The most distinctive residue at this site is an arginine on a helix of the target, a bacterial methylated-DNA--protein-cysteine methyltransferase. The starting design, a 64-residue minibinder, meets it with both aromatic and acidic side chains. All structures here are computed, and every change in binding is a prediction rather than a measurement.

Target: MEQAFRGRVFETVLGPVALFCDSGEKGLKKLVFLEEGGGRGNAFSSDAPLLKEAEKQLLEYLAGKRIRFDLPLLPEGRPFQQRVWEALLGIPFGETRSYKDIALALGQPGASRAVGNANGRNPLPIFIPCHRVIAADGSLGGYSGGLLRKVFFLRLEKSRT

Starting binder: MSEVIRELLRAQRRGNLPEQLARHALERVVPGIDLRTAKVTPEQLERVFEAFDELEAEVRRATQ

Predicted starting complex, target first:
Amino acid sequence: MEQAFRGRVFETVLGPVALFCDSGEKGLKKLVFLEEGGGRGNAFSSDAPLLKEAEKQLLEYLAGKRIRFDLPLLPEGRPFQQRVWEALLGIPFGETRSYKDIALALGQPGASRAVGNANGRNPLPIFIPCHRVIAADGSLGGYSGGLLRKVFFLRLEKSRT
Amino acid sequence: MSEVIRELLRAQRRGNLPEQLARHALERVVPGIDLRTAKVTPEQLERVFEAFDELEAEVRRATQ
């Protein structure tokens, strides 16, 4: 019997996460930061090779031992969102871009707000580096649900560069 | 022991220390910050990283 997704739950320094790929293991689809909960076993966690490799790479990144991910990504979204997320993948570790920079790269210089919306709807945070997009003046803001994590990731990446 | 460090030690036991370090560092630099709407300037952000490092060191000392 085939499932629509395969999922794996594991602990990180940011708490437990759930990571999902497609049933055919062609790519990662979603990462969810879970609420802390005692007794998070992995009885229902998949041992799919893609998910185990993704766990390894994520833990290496969080430990400051990895600056690039080498994993297939299949985030679901509308065509504009897909273009934004693809542009985010081009931002190197330790660097940042503005929302305007991304809009210009897409050939849509007036779309900075729409870029921000798509950035905030990223289903694969960390793997698709939405934390590397900031305001043109270098300020942080508007990263719904993740200002704290954005500070953490930016500090992590600054300390390695 | 300060209330902030006590909170951070609890966060460490729960595996939530990095987020709480970031929260307290932000609150130290921008008192009364609203995390949903805040704008943190580049100058403030440098001070936030410094505060983060200081708080992390205090937690490390408190766990020795």

That arginine is the target's R155. The binder's second and third helices lie against the helix carrying it, while the loop between them follows the target's D137–G142 loop. Swaps are always in the binder, and each variant is built on and compared with the incumbent, the best design so far.

## Variant 1: L35→I/K39→V

Both are loop residues: L35 rests on the target's L148, while K39 forms a salt bridge with D137 and lies against S139. Predicted binding is essentially unchanged, so the starting design stays. I35 reaches both L147 and L148, but V39 only grazes S139 and L140. Either the salt bridge matters little or the added hydrophobic contact offsets its loss.

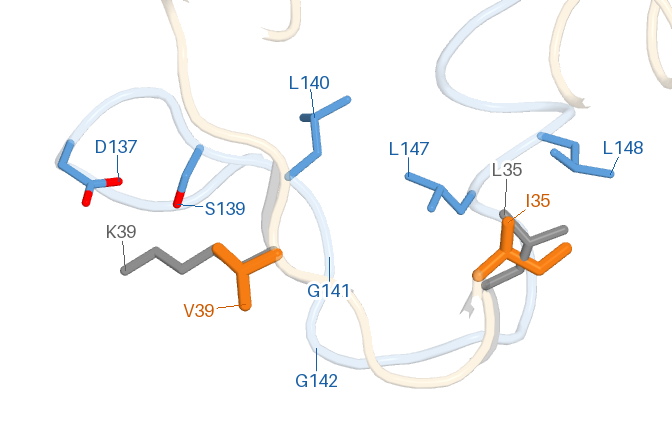
L35→I/K39→V near the target's D137–G142 loop, L147 and L148, with old side chains gray, new ones orange and target residues blue. These views use one predicted model apiece and draw its polar contacts as dashes; a bond that most other predictions lack is treated as absent in the text.

## Variant 2: F52→Y

F52, in helix 3, sits against the target's R155. The swap is predicted to boost binding and becomes the incumbent. Y52 keeps the same partner. Tyrosine preserves a ring that can lie along arginine, and its hydroxyl may suit these charged surroundings, though no new hydrogen bond appears.

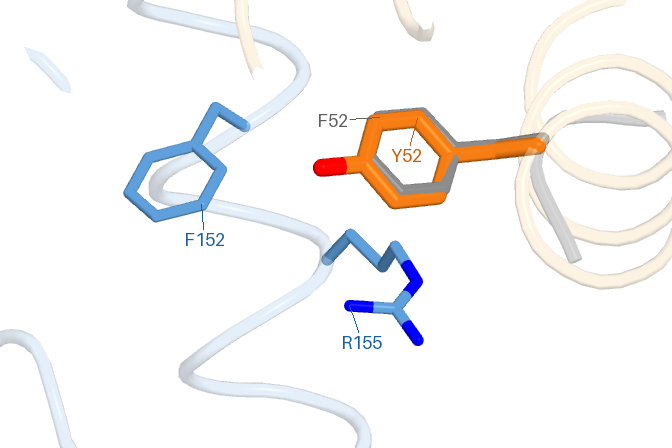
F52→Y beside the target's F152 and R155.

## Variant 3: I5→V/V30→I

Neither I5 in helix 1 nor V30 in the loop after helix 2 has a lasting target contact. The pair ranks better, and both swaps carry forward. The new residues also stay off the target, so contacts don't explain the result. Adjusted packing within the binder is possible, but neither swap can be credited individually.

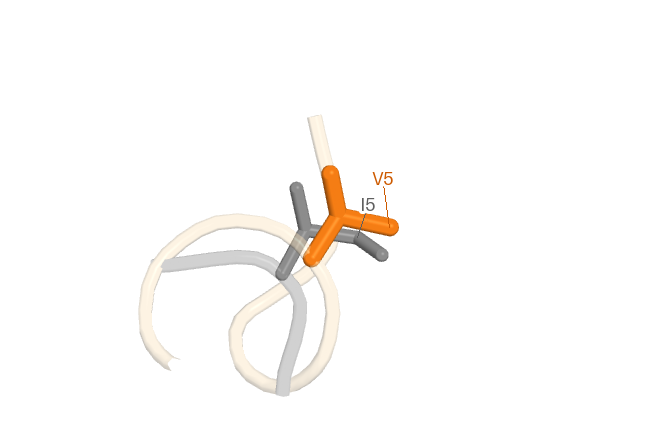
I5→V, with no target residue close enough to draw.

## Variant 4: A22→F/A38→G

A22 in helix 2 fits against the target's L148 and V151, and loop residue A38 skims L140 and G141. The result is a large predicted loss.

F22 extends to F152 and R155, and G38 additionally grazes L147. Elsewhere, the binder's L26 trades L147 and V151 for L148, its I33 and L35 pick up L147, and its F49 loses L154. This rearrangement suggests that the bulky ring shifts the binder out of position, although glycine could also loosen the loop.

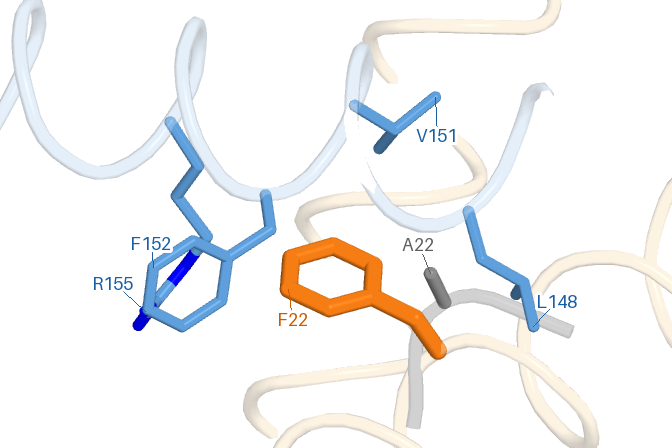
A22→F among the target's L148, V151, F152 and R155.

## Variant 5: N16→P/V48→T

N16, in the loop before helix 2, brushes the target's V13, and V48 in helix 3 brushes V151. This variant ranks level with the incumbent and is set aside. P16 settles against L14, while T48 remains marginal to V151. The added nonpolar contact brings no evident benefit in this pairing.

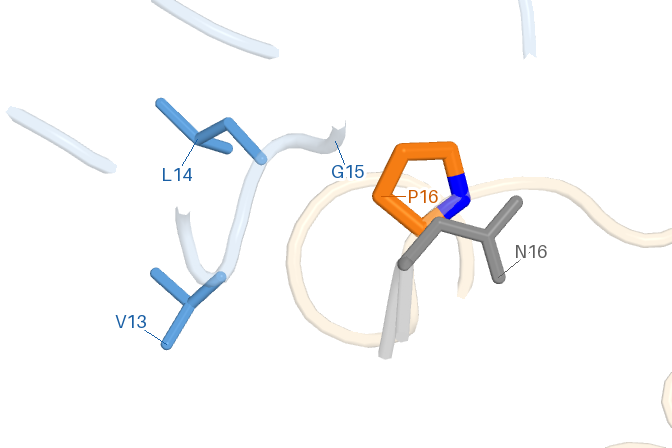
N16→P next to the target's V13, L14 and G15.

## Variant 6: V48→T

Here V48, with its light touch on the target's V151, changes alone. No shift in affinity is expected. Threonine has a similar shape and makes the same faint contact, so the position seems peripheral enough to accept a hydroxyl.

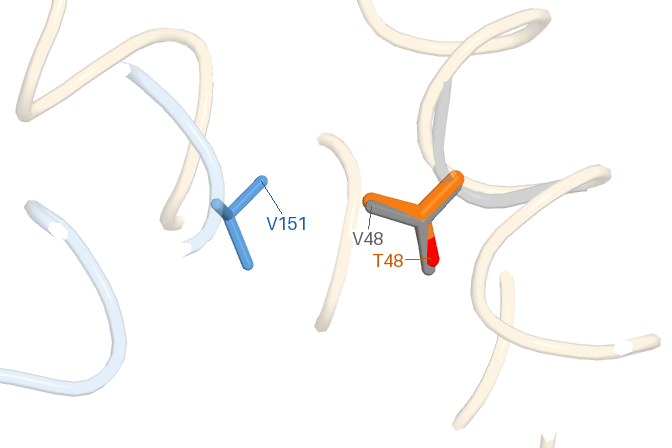
V48→T near the target's V151.

## Variant 7: R14→A/N16→P/A51→V

In the incumbent, R14 of helix 1 forms a salt bridge with the target's E36. N16 grazes V13, and A51 in helix 3 has no steady partner. Predicted binding holds about even. A14 gives up the bridge, P16 meets L14, and V51 stays clear of the target. The bridge looks dispensable, at least alongside these swaps.

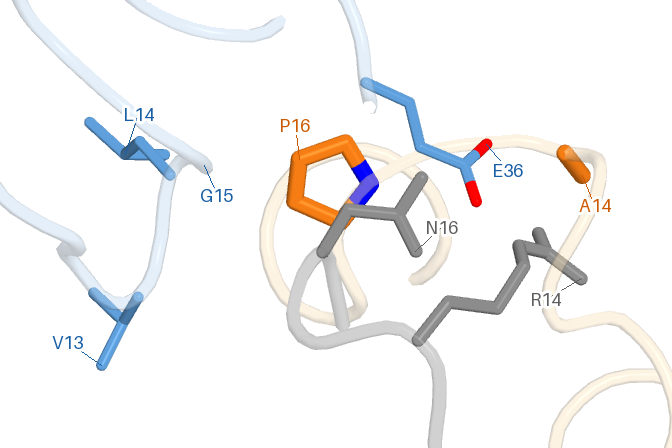
N16→P and R14→A by the target's V13, L14, G15 and E36.

## Variant 8: T37→D

T37 lies in the loop before helix 3, without a persistent target contact. The swap is predicted to diminish binding. D37 just reaches the target's G142, which explains little. Aspartate might alter the loop's preferred shape or bring in a charge that lacks a partner.

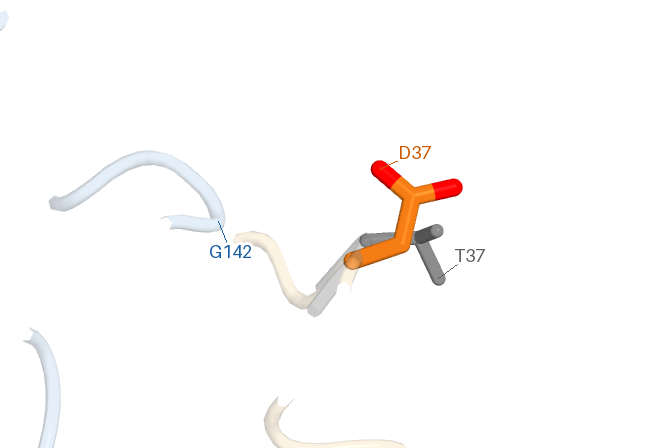
T37→D near the target's G142.

## Variant 9: N16→P/T37→D

N16 lightly contacts the target's V13, while T37 makes no steady contact. Together the swaps rank about the same as the incumbent, which stays. P16 lies on L14, D37 is off the target, and the binder's R14 loses its bridge to E36. Since T37→D alone ranks worse, proline may be compensating, perhaps by stiffening its own loop.

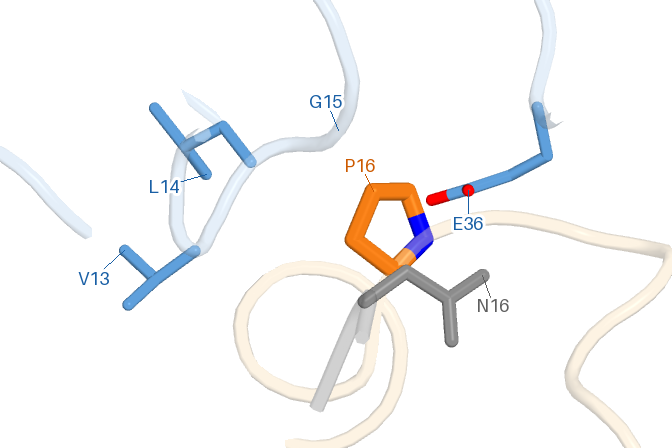
N16→P with the target's V13, L14, G15 and E36.

## Variant 10: P42→A

P42, early in helix 3, nestles against the target's G138 and S139. Alanine here is expected to reduce affinity. A42 retains G138 but loses S139. The proline ring probably supplies both a close fit to this loop and a firm start to the helix.

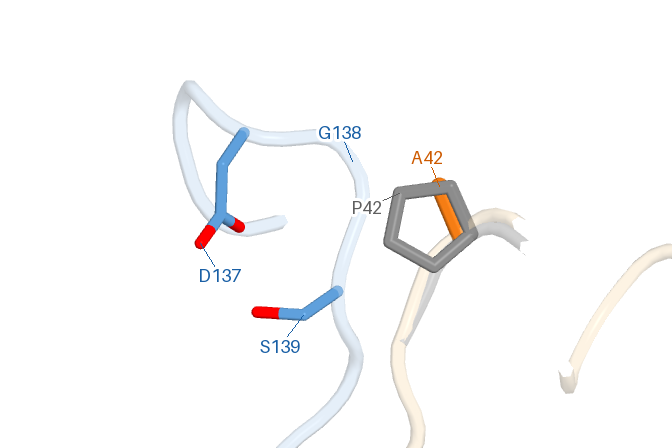
P42→A against the target's D137, G138 and S139.

## Variant 11: R14→A/N16→P/T37→D

R14 pairs with the target's E36, N16 skims V13, and T37 has no regular partner. There is no clear predicted gain or loss. A14 leaves the interface, P16 contacts L14, and D37 faintly touches Y143. The outcome matches variant 9, again suggesting that arginine adds little once P16 is present.

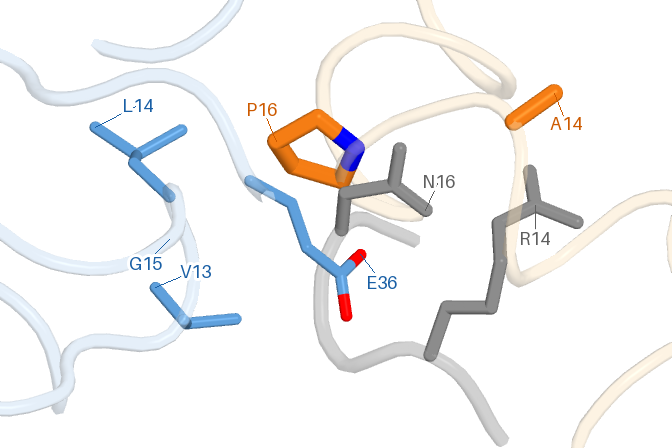
N16→P and R14→A near the target's V13–G15 stretch and E36.

## Variant 12: R14→A/N16→P

This pair replaces R14, bridged to the target's E36, and N16, at the fringe of V13. The ranking is effectively a tie, leaving the incumbent in place. The bridge disappears and P16 rests on L14. These changes may cancel, or both may be minor.

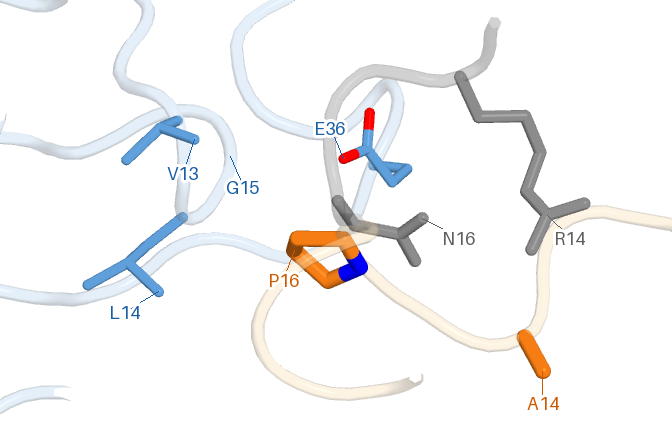
N16→P and R14→A facing the target's V13, L14, G15 and E36.

## Variant 13: N16→K/A38→S/F49→L

N16 grazes the target's V13, and A38 grazes L140 and G141. F49, in helix 3, spreads across L154, R155 and K158. The variant ranks far worse.

K16 lies against E36, S38 brushes S139 and G141, and the binder's V40 gains packing with L140. L49, however, keeps only R155. Losing the ring's broad coverage is the likeliest cause, though the three swaps are not separated.

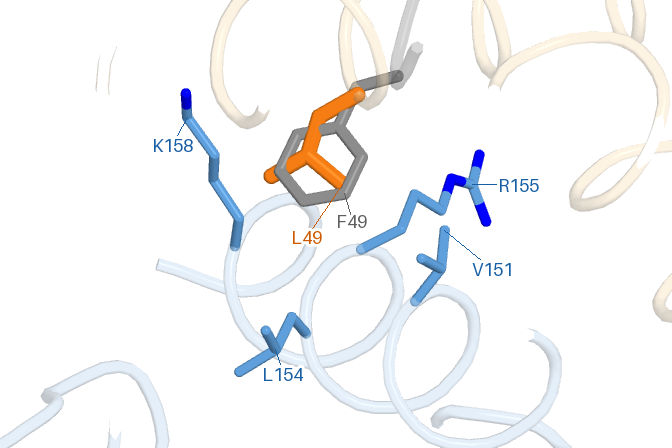
F49→L opposite the target's V151, L154, R155 and K158.

## Variant 14: N16→P/H24→F/T37→D

N16 is in faint contact with the target's V13, while H24 in helix 2 and T37 have no steady partners. This combination brings a predicted gain, and all three swaps enter the incumbent.

P16 sits on L14, F24 and D37 stay off the target, and the binder's R14 loses its bridge to E36. Only H24→F distinguishes this from variant 9, so it appears responsible in this background. Contacts don't show why, but phenylalanine may improve the binder's internal packing.

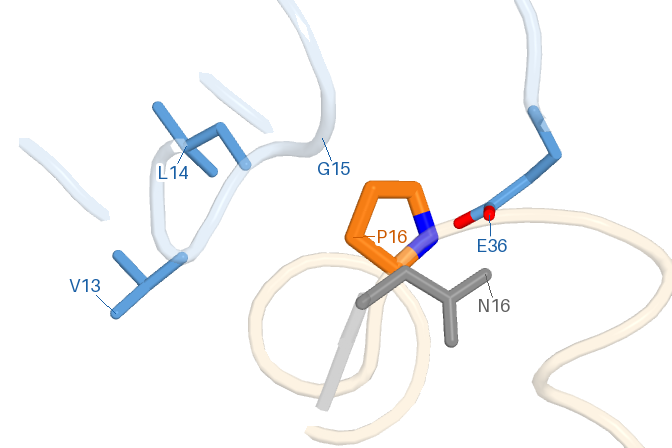
N16→P alongside the target's V13, L14, G15 and E36.

## Variant 15: P18→I/D37→L

P18, near the start of helix 2, tucks against the target's V13, L14 and F152, and D37 has no stable contact. These swaps are predicted to diminish binding. I18 keeps the same partners, and L37 skims G142. The contacts offer no clear explanation, though losing proline's backbone constraint is a candidate.

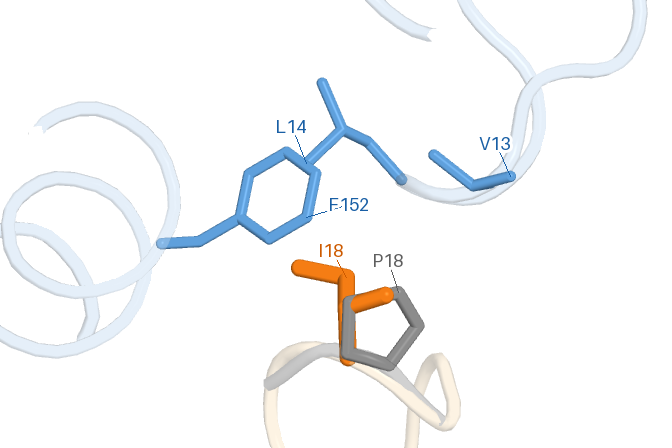
P18→I against the target's V13, L14 and F152.

## Variant 16: P18→F

This time P18 changes alone in its niche among the target's V13, L14 and F152. The variant ranks worse. F18 loses V13 and adds L148 and R149, while the binder's E19 loses both its packing and its salt bridge with R149. The ring probably crowds that pair apart. Taken with variant 15, this suggests that proline's compact, rigid shape matters more than hydrophobic bulk.

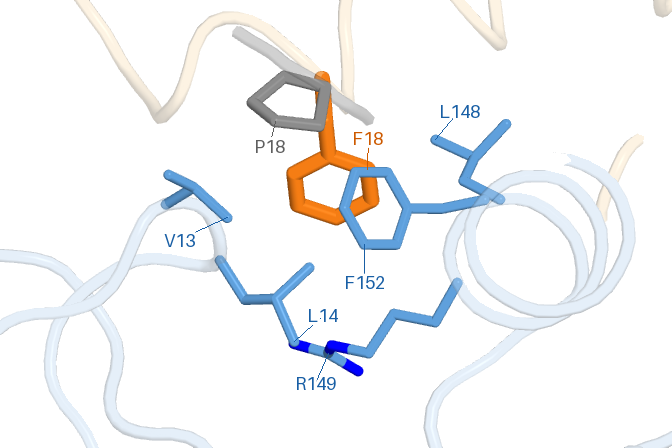
P18→F among the target's V13, L14, L148, R149 and F152.

## Variant 17: V40→K

Loop residue V40 makes a backbone hydrogen bond with the target's L140. Lysine gives a predicted loss. K40 only brushes D137, S139, L140 and L147, and that bond is gone. The binder's A38 gains packing on G141 but loses the backbone bond it has with G142 in the incumbent. Valine's branching favors an extended backbone, so it probably holds the two loops in register better.

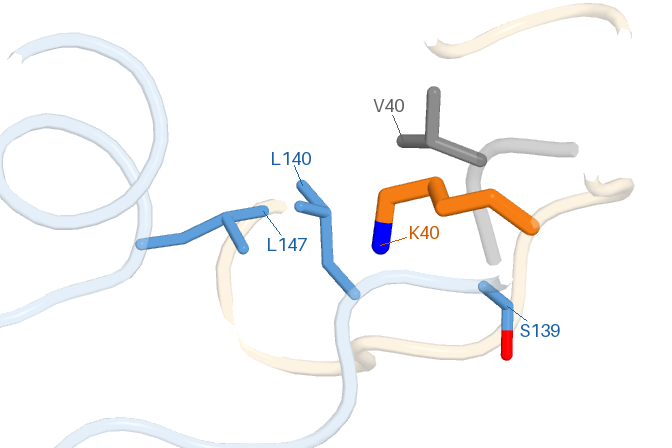
V40→K near the target's S139, L140 and L147.

## What this target wants

The best design is variant 14, carrying I5→V/N16→P/H24→F/V30→I/T37→D/F52→Y. It ranks far better than the start, and its interface is predicted with confidence.

Final binder: MSEVVRELLRAQRRGPLPEQLARFALERVIPGIDLRDAKVTPEQLERVFEAYDELEAEVRRATQ

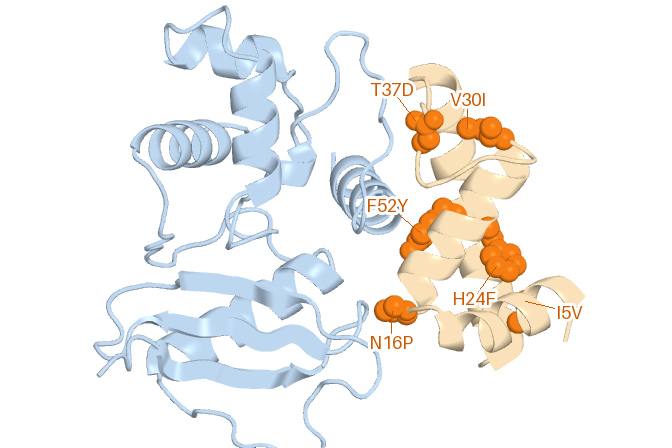
The final complex, with the target pale blue, the binder pale orange and side chains that differ from the start as orange spheres.

On helix 3, the predictions favor aromatics flanked by acids. F49 covers the target's L154, R155 and K158, and tyrosine outranks phenylalanine at position 52. The binder's D53 and E56 pair with R155, and its E46 with K158, though these acids are never swapped.

On helix 2, they favor a compact fit: P18 against the target's V13, L14 and F152, a small A22 against L148 and V151, and L26 on L147 and V151, with E19 free to reach R149.

Along the target's D137–G142 loop, they favor backbone hydrogen bonds from the binder's A38 and V40, with P42 on G138 and S139. The salt bridges from the binder's R14 and K39 look more negotiable, and positions away from the interface can also improve the ranking.

The predictions argue against bulk at binder position 18, lysine at 40, alanine at 42 and T37→D on its own. A large ring at 22 and a smaller side chain at 49 are also suspect, although each appears only alongside other swaps.